A minibinder for a HIT family protein, one round at a time

The binder covers a mixed surface on a HIT family protein from Ktedonobacteraceae. At its centre is a hollow lined with aromatic, aliphatic and histidine side chains, and the loops around it offer small nonpolar patches and several acidic groups. The binder, 83 residues long, lays its first helix over the hollow and runs a strand along a neighbouring loop.

Target sequence: MDGCPFCATYEDLPFALGGILYEDDLVSAHHYYQDEEPNYLGHLLLRTKRHVPGLAELTEAEGQAIGLAVARLSKALKTCTGAEKVYVEAYYEVVPHLHLLLTARYPGTPQEFWRWKLGDWPDAPKGGAKEVTALCDRLRAHLSI

Starting binder sequence: SVLTEEEKRRKYLVTIGKLAMGPSVTVVRLADGVEDEDEAREILDFFKNAVEEFLRERGLADFYDVSARRNEKGRLVVRVRRR

A model of the two together, with the target as the first chain:
Amino acid sequence: MDGCPFCATYEDLPFALGGILYEDDLVSAHHYYQDEEPNYLGHLLLRTKRHVPGLAELTEAEGQAIGLAVARLSKALKTCTGAEKVYVEAYYEVVPHLHLLLTARYPGTPQEFWRWKLGDWPDAPKGGAKEVTALCDRLRAHLSI
Amino acid sequence: SVLTEEEKRRKYLVTIGKLAMGPSVTVVRLADGVEDEDEAREILDFFKNAVEEFLRERGLADFYDVSARRNEKGRLVVRVRRR
Repeated sequence: MDGCPFCATYEDLPFALGGILYEDDLVSAHHYYQDEEPNYLGHLLLRTKRHVPGLAELTEAEGQAIGLAVARLSKALKTCTGAEKVYVEAYYEVVPHLHLLLTARYPGTPQEFWRWKLGDWPDAPKGGAKEVTALCDRLRAHLSI
Repeated sequence: SVLTEEEKRRKYLVTIGKLAMGPSVTVVRLADGVEDEDEAREILDFFKNAVEEFLRERGLADFYDVSARRNEKGRLVVRVRRR
């Protein structure tokens, strides 16, 4: 397979909806989206614009940009979803382009579904295109300065 | 209608791209309106095998469950779930 899916511009990403949530010269963030099943509300992807294979290859400026973005996106998620925790995951094993998944863990999430098991939670807050877009509008409004 | 070779390639790239984003579950629609069960099975097997091979080549086979099936709306889908 050719091409890195994370090198694409937002308009060419097949798994994004609701618009860009956060962007500077070095990083970009959006909400994950798929058509075929309801989407977990509050599942954000933050990526470097440069094809960086992992944390060790970041420039100092990219590291600063990521840290700031993670803090701002996490605050927006907690405010807009009521999340008790925001998880951050990064493995870079499928495609070696640095990306961080930020996931809201809602109040009342049974402990058996914490951490990597959130996707198995049958009663998770989920939505289609309308609900994802609405959340993204709220997040963007919170992130706008 | 029946997937062309280019449509198969595009659906595969979308599947890999969604999987690379690291969600607990990735679902990609492969085709609509495929009523012939032999044709449906060919499509489902092709994509299941392609995704499994992609994961195997990267040493990731044990981290994911891959299934391909007709969903409740009659659409052919591939589903990749993180274990």

Every complex described here is a computed model, and every outcome is a prediction drawn from it, not a measurement. Each round makes one or two substitutions in the binder and is judged against the parent sequence, the best design up to that point. Only a variant that scores above the parent replaces it.

1. Binder M21, at the end of the first helix, reaches into the hollow among target F6, F15, H30, Y32 and L45. What happens when M21Q gives it a polar tip? Predicted binding is improved, and this variant becomes the parent sequence. The glutamine keeps the same neighbours except target H30, so the contacts alone do not explain the gain. One possibility is that a flexible side chain ending in a neutral amide suits a hollow that contains histidines as well as nonpolar groups.

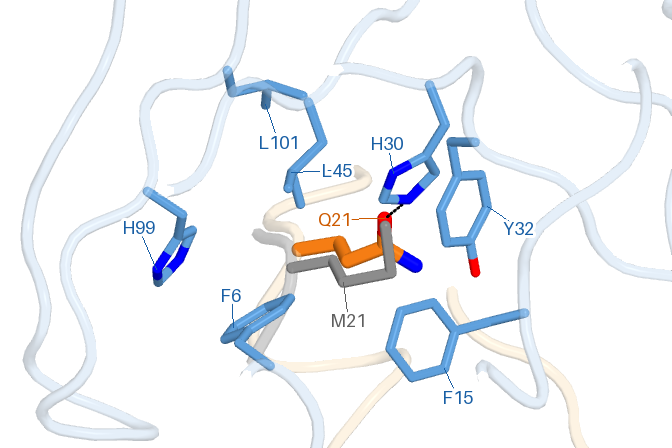
M21Q among target F6, F15, H30, Y32 and L45, with the old side chain gray, the new one orange and target residues blue. These views use one predicted model apiece and draw its polar contacts as dashes; the discussion ignores those that don't recur across predictions.

2. Binder Q21 now lies against target F6, F15, Y32 and L45, while F54, in the binder's second helix, rests on target V94. How does the pair Q21I and F54G fare? It is predicted to destabilize the complex. Isoleucine keeps the glutamine's neighbours, but glycine cannot reach V94, and binder V25 loses its backbone hydrogen bond to target Q34. Either the missing ring or the branched side chain in the hollow could be responsible.

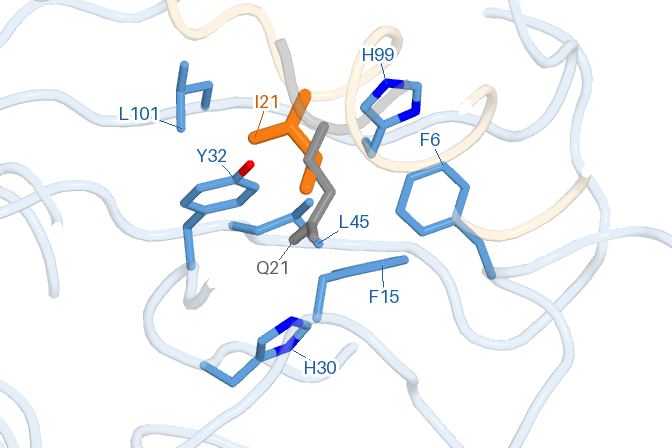
Q21I with target F6, F15, Y32 and L45.

3. Binder Y12 has no lasting contact with the target, whereas binder F54 touches target V94. What if Y12E and F54D turn both rings into acids? The modelled interface deteriorates. Neither acid engages the target, and the binder settles in a different position, with its V14 leaving target P14. The rings may help support the binder's fold, and aspartate is probably a poor partner for valine, but these effects cannot be separated here.

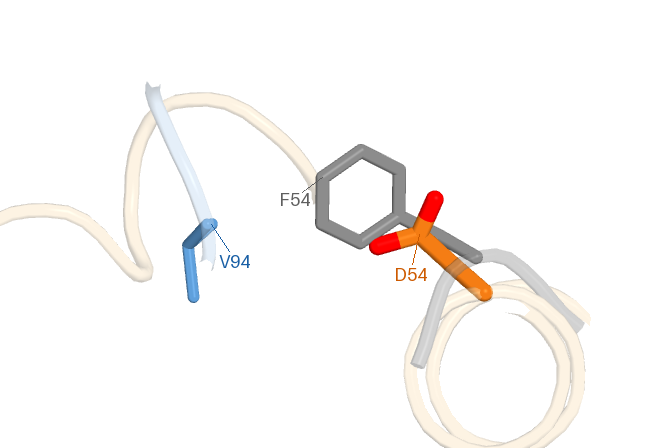
F54D and target V94.

4. Binder G17 only grazes target P5, F6 and F15, a helical turn from binder Q21 in the hollow. What does the added bulk of G17V and Q21W do? Predicted binding is essentially unchanged. The valine meets target P5, P14 and F15, and the tryptophan adds target L13 and H30 to the glutamine's neighbours. Meanwhile binder V14, K18 and L19 lose contacts, so gains and losses may cancel.

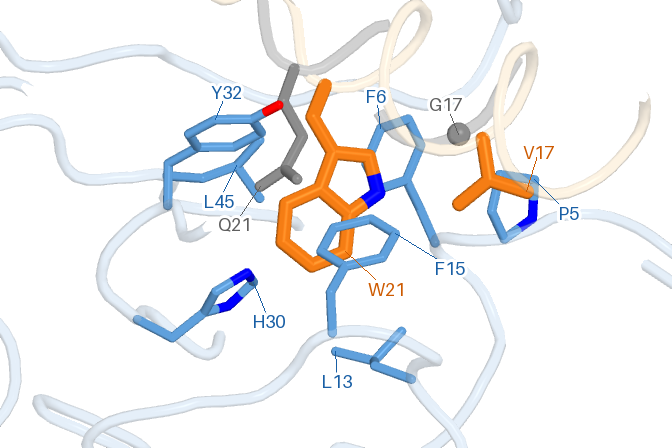
G17V and Q21W with target P5, F6, L13, F15, H30, Y32 and L45.

5. Binder L19 leans on target V94, and binder Y12 still has no regular partner. Do the conservative substitutions Y12F and L19I matter? Together they are predicted to stabilize the complex, and both enter the parent sequence. Isoleucine stays on V94, phenylalanine remains out of contact, and binder K18 now also meets target Y32. The helix may be seated a little differently, though neither substitution can take the credit alone.

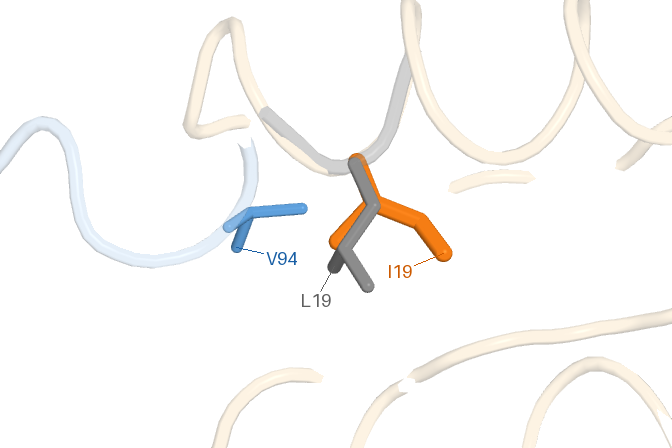
L19I beside target V94.

6. Binder K18 lies across target F15, Y32 and Q34, while S67, in the binder's second strand, makes no stable contact. What follows from K18F with S67E? The variant scores below the parent sequence. The binder changes position, with the new ring among target F6, F15, Y32 and L45 and the glutamate still unpartnered. Hydrogen bonds to target H43 and G119 disappear, suggesting that the phenylalanine may compete with binder Q21 for the hollow.

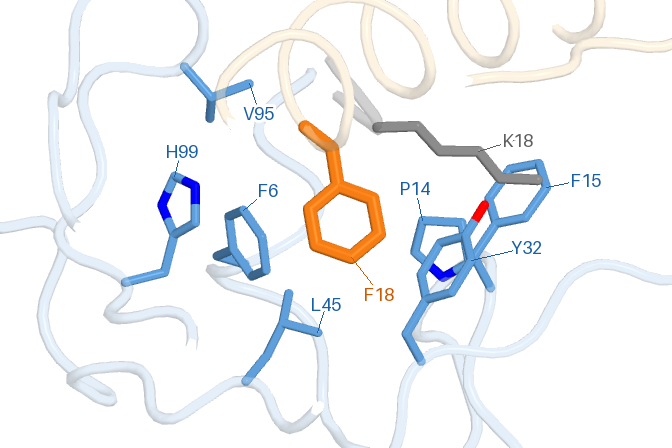
K18F with target F6, F15, Y32 and L45, the old binder overlaid on the new pose.

7. In a binder loop, S24 hydrogen-bonds to the backbone of target G119, and in the second helix binder R58 brushes target E93 and V94. How does the model respond to S24P and R58N? The variant scores about level with its parent. Proline still touches G119 but cannot donate a hydrogen bond, and asparagine keeps only a faint contact with E93. The serine's bond therefore seems dispensable.

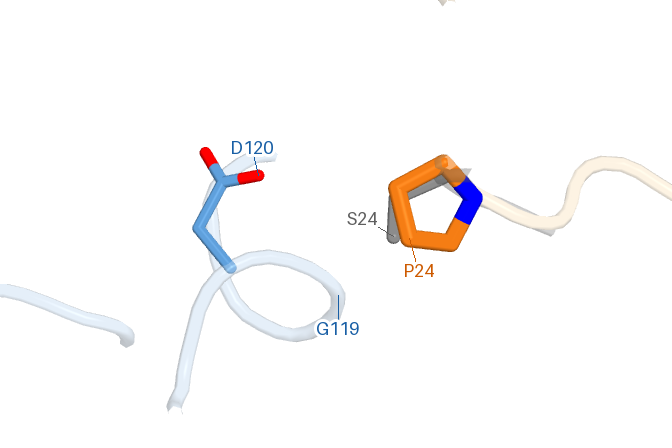
S24P near target G119 and D120.

8. Binder K18 still spans target F15, Y32 and Q34. What does K18Y do on its own? Predicted binding stays about the same. Tyrosine touches the same residues, and binder N71 gains a hydrogen bond to target E36 as binder Q21 loses its backbone bond to target H43. This position apparently does not need a positive charge.

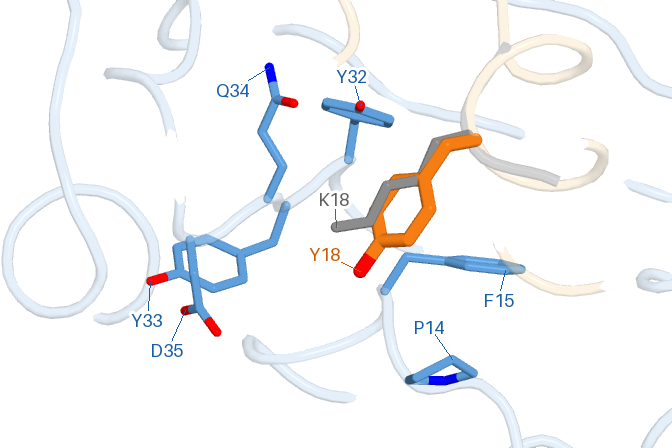
K18Y with target F15, Y32 and Q34.

9. Binder A20 nestles against target F6, V94 and V95, with a backbone hydrogen bond to target H99. What is the effect of enlarging it through A20L? By the model, this variant is less likely to bind. The leucine only skims target F6, H99 and L101, the hydrogen bond is gone, and binder Q21 loses target F6 and F15. The site probably has room for little more than a methyl group, so extra bulk pries the end of the helix away.

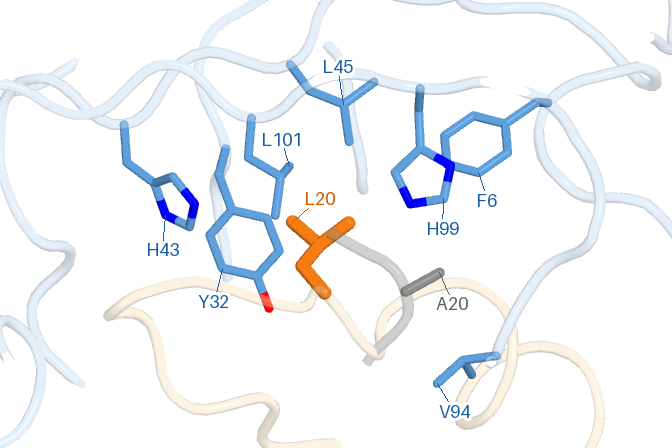
A20L with target F6, V94, H99 and L101.

10. Binder I19 sits on target V94, which Y64 of the binder's second strand also touches lightly. Where do I19Y and Y64M lead? Predicted binding is sharply reduced. The binder is repositioned, with the new tyrosine against target F15, Y32 and L45, the methionine out of contact, and binder A20 parted from target F6. As in round 6, a new ring on the helix may be drawn toward the hollow at the expense of the original fit, although Y64M could contribute.

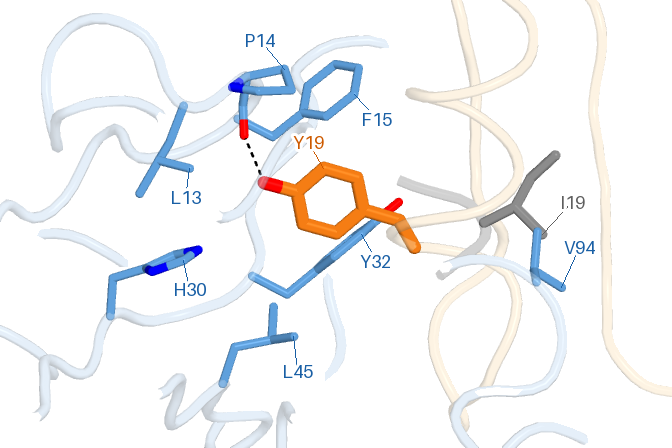
I19Y with target F15, Y32, L45 and V94.

11. Binder L60, in a loop, rests against target E93 and V94. Does an aromatic ring, introduced by L60F, make a difference? The modelled interface is about as good as before. Phenylalanine covers the same residues, while a salt bridge between binder R82 and target E89 drops out. Leucine seems to supply all the nonpolar cover this patch can use.

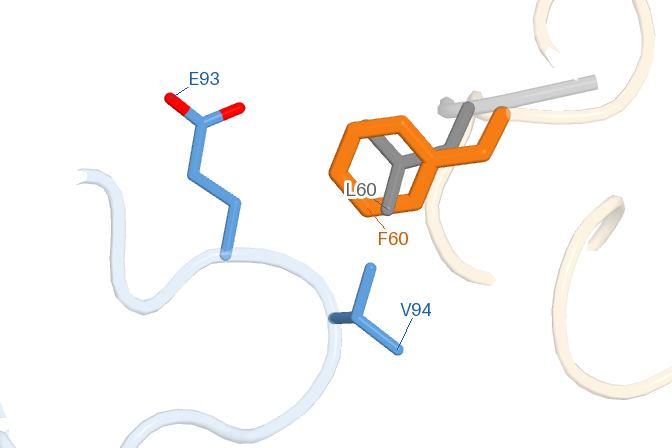
L60F beside target E93 and V94.

12. Binder L13, in the first helix, touches target G3, and binder R58 lies at the fringe of target E93 and V94. What comes of L13D with R58N? The pair is predicted to destabilize the complex. Neither new residue holds a contact with the target. Because R58N is tolerated alongside S24P in round 7, trading the leucine for a short, charged side chain is the likelier cause, though it is not tested alone.

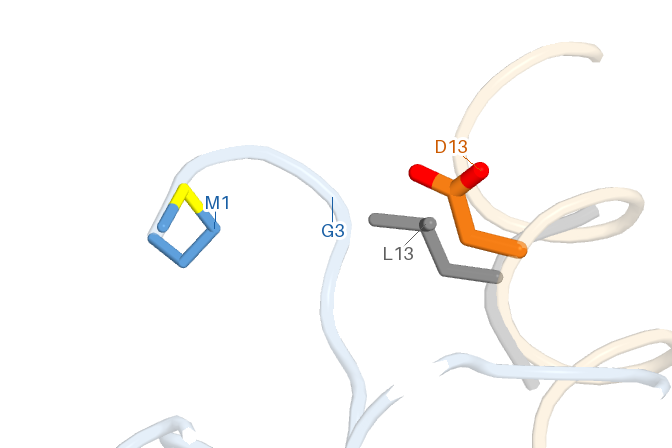
L13D with target M1 and G3.

13. Binder V14 rests on target P14, and binder Q21 fills the hollow with a backbone hydrogen bond to target H43. How are the longer side chains of V14M and Q21R received? The variant scores far below the parent sequence. Methionine leaves P14 and scarcely reaches target F15, while arginine stays in the hollow and hydrogen-bonds to target H30. Burying a charge may cost more than that bond returns, and the lost proline contact may add to the penalty.

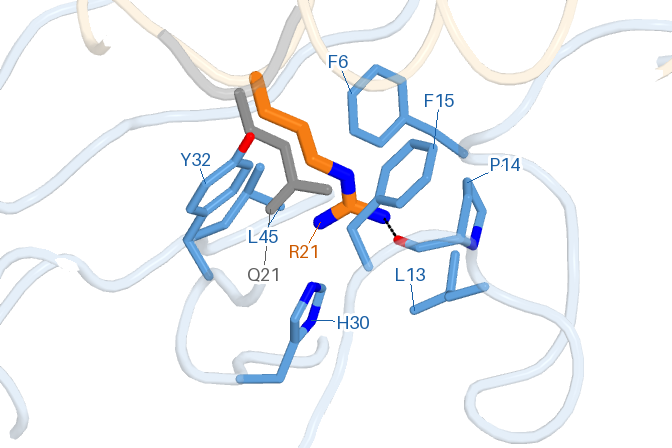
Q21R among target F6, F15, H30, Y32 and L45.

14. Binder L60 remains against target E93 and V94. What about L60Y, a ring bearing a hydroxyl? Predicted binding is effectively unchanged. Tyrosine keeps both neighbours and adds a hydrogen bond to the backbone of E93. Such a bond may do little more than replace one with water, which would fit the similar showing of leucine, phenylalanine and tyrosine here.

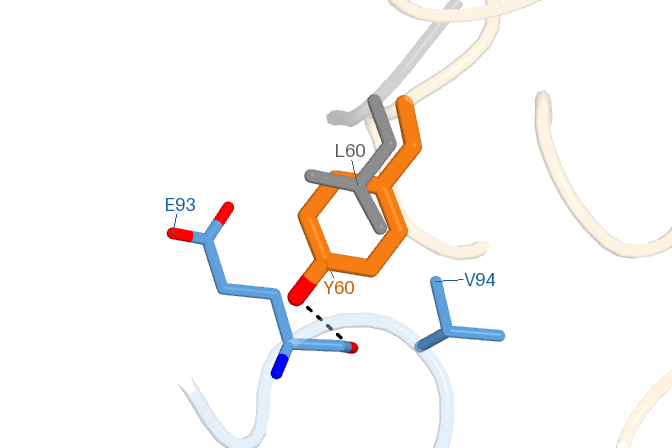
L60Y beside target E93 and V94.

15. Binder T4, in the opening loop, has no persistent target contact, while binder K18 meets target F15, Y32 and Q34. How do T4S and K18L compare with the parent? The modelled interface improves, and both are carried into the parent sequence. Serine stays out of contact, and leucine keeps F15 and Q34. Along the helix, binder R10 gains a hydrogen bond to the backbone of target D12, and binder I16 reaches target P5. Leucine plausibly suits F15 without the bulk of a ring, but a share for T4S cannot be excluded.

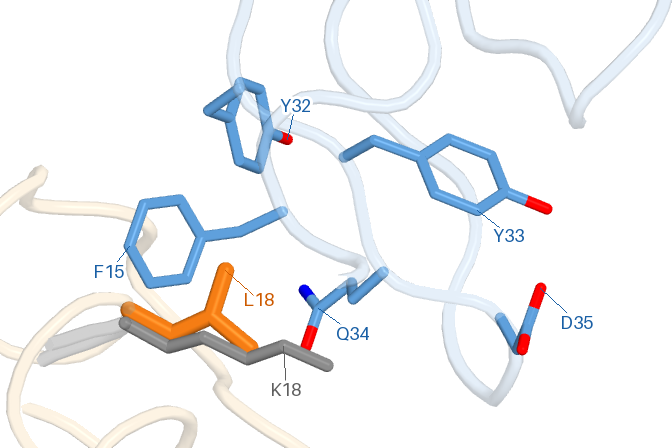
K18L with target F15, Y32 and Q34.

16. Binder A20 fits against target F6, V94 and V95, and binder Q21 occupies the hollow, now hydrogen-bonding to target H30 as well as H43. What results from A20Y with Q21I? The model makes this variant far less likely to bind. The binder moves, leaving the tyrosine on target H99 and L101 and the isoleucine only just reaching target L45 and L101. The hydrogen bonds at both positions vanish. Crowding at position 20 would agree with round 9, though the isoleucine may also be at fault.

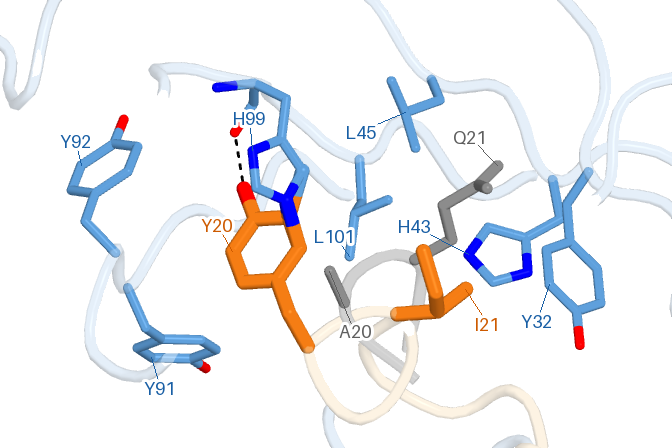
A20Y and Q21I with target H43, L45, H99 and L101.

17. Binder V14 contacts target P14, and binder L18 contacts target F15 and Q34. What do V14E and L18V bring? They are predicted to destabilize the complex severely. Glutamate gives up P14 and merely grazes F15, while valine keeps F15 but exchanges Q34 for target Y32. Binder R10 and L13 also lose contacts. As in round 13, removing V14 accompanies a large decline, which suggests that it matters, although a second substitution is present each time.

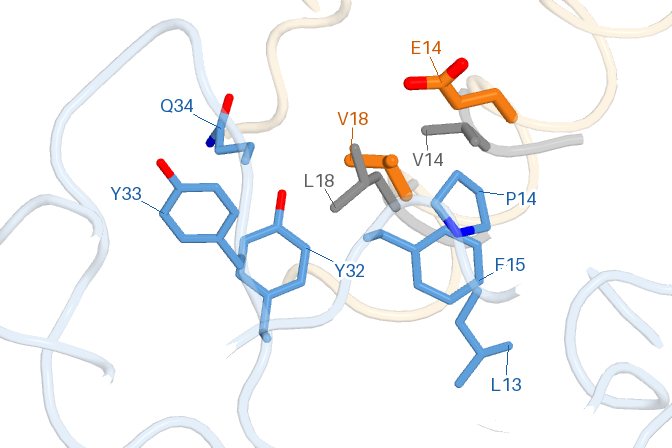
V14E and L18V with target P14, F15, Y32 and Q34.

The best design overall comes from round 15. It carries T4S, Y12F, K18L, L19I and M21Q, and its predicted binding is far better than that of the starting design, with a confidently modelled interface.

Final binder sequence: SVLSEEEKRRKFLVTIGLIAQGPSVTVVRLADGVEDEDEAREILDFFKNAVEEFLRERGLADFYDVSARRNEKGRLVVRVRRR

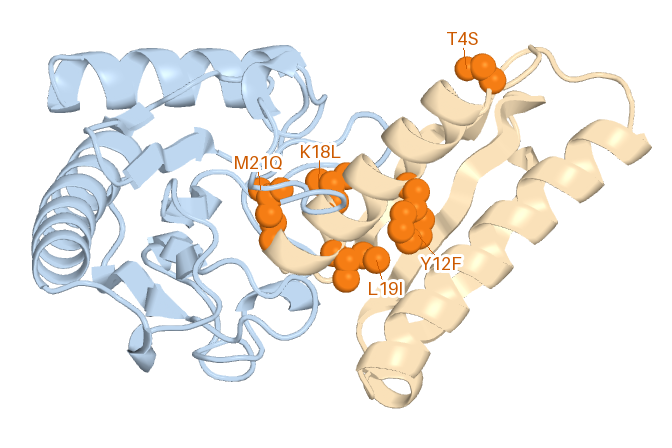
The whole final complex, with the target pale blue, the binder pale orange and the side chains that differ from the start as orange spheres.

The predictions favor a binder whose first helix fits closely across the hollow. Binder position 20 wants a very small side chain, alanine here, to sit against target F6, V94 and V95 and preserve the backbone bond to target H99. At position 21, neutral glutamine is preferred to methionine, and tryptophan is tolerated in company with G17V. Around these, the favored design places aliphatic side chains: leucine at 13 on target G3, C4 and P5, valine at 14 on target P14, leucine at 18 on target F15, and isoleucine at 19 on target V94.

Beyond the helix, binder F54 and L60 also cover target V94, and position 60 accepts phenylalanine or tyrosine without clear gain. Binder V25 and V27 make backbone hydrogen bonds to target Q34, and binder R29 and R75 form salt bridges with target E36, though no round varies these residues.

The predictions argue most directly against bulk at position 20. With less certainty, since the substitutions come in pairs, they also disfavor acids at 13, 14 or 54, glycine at 54, isoleucine or arginine at 21, and rings at 18 or 19 that stray into the hollow. An added contact appears to be worth little if the helix loses its seat in making it.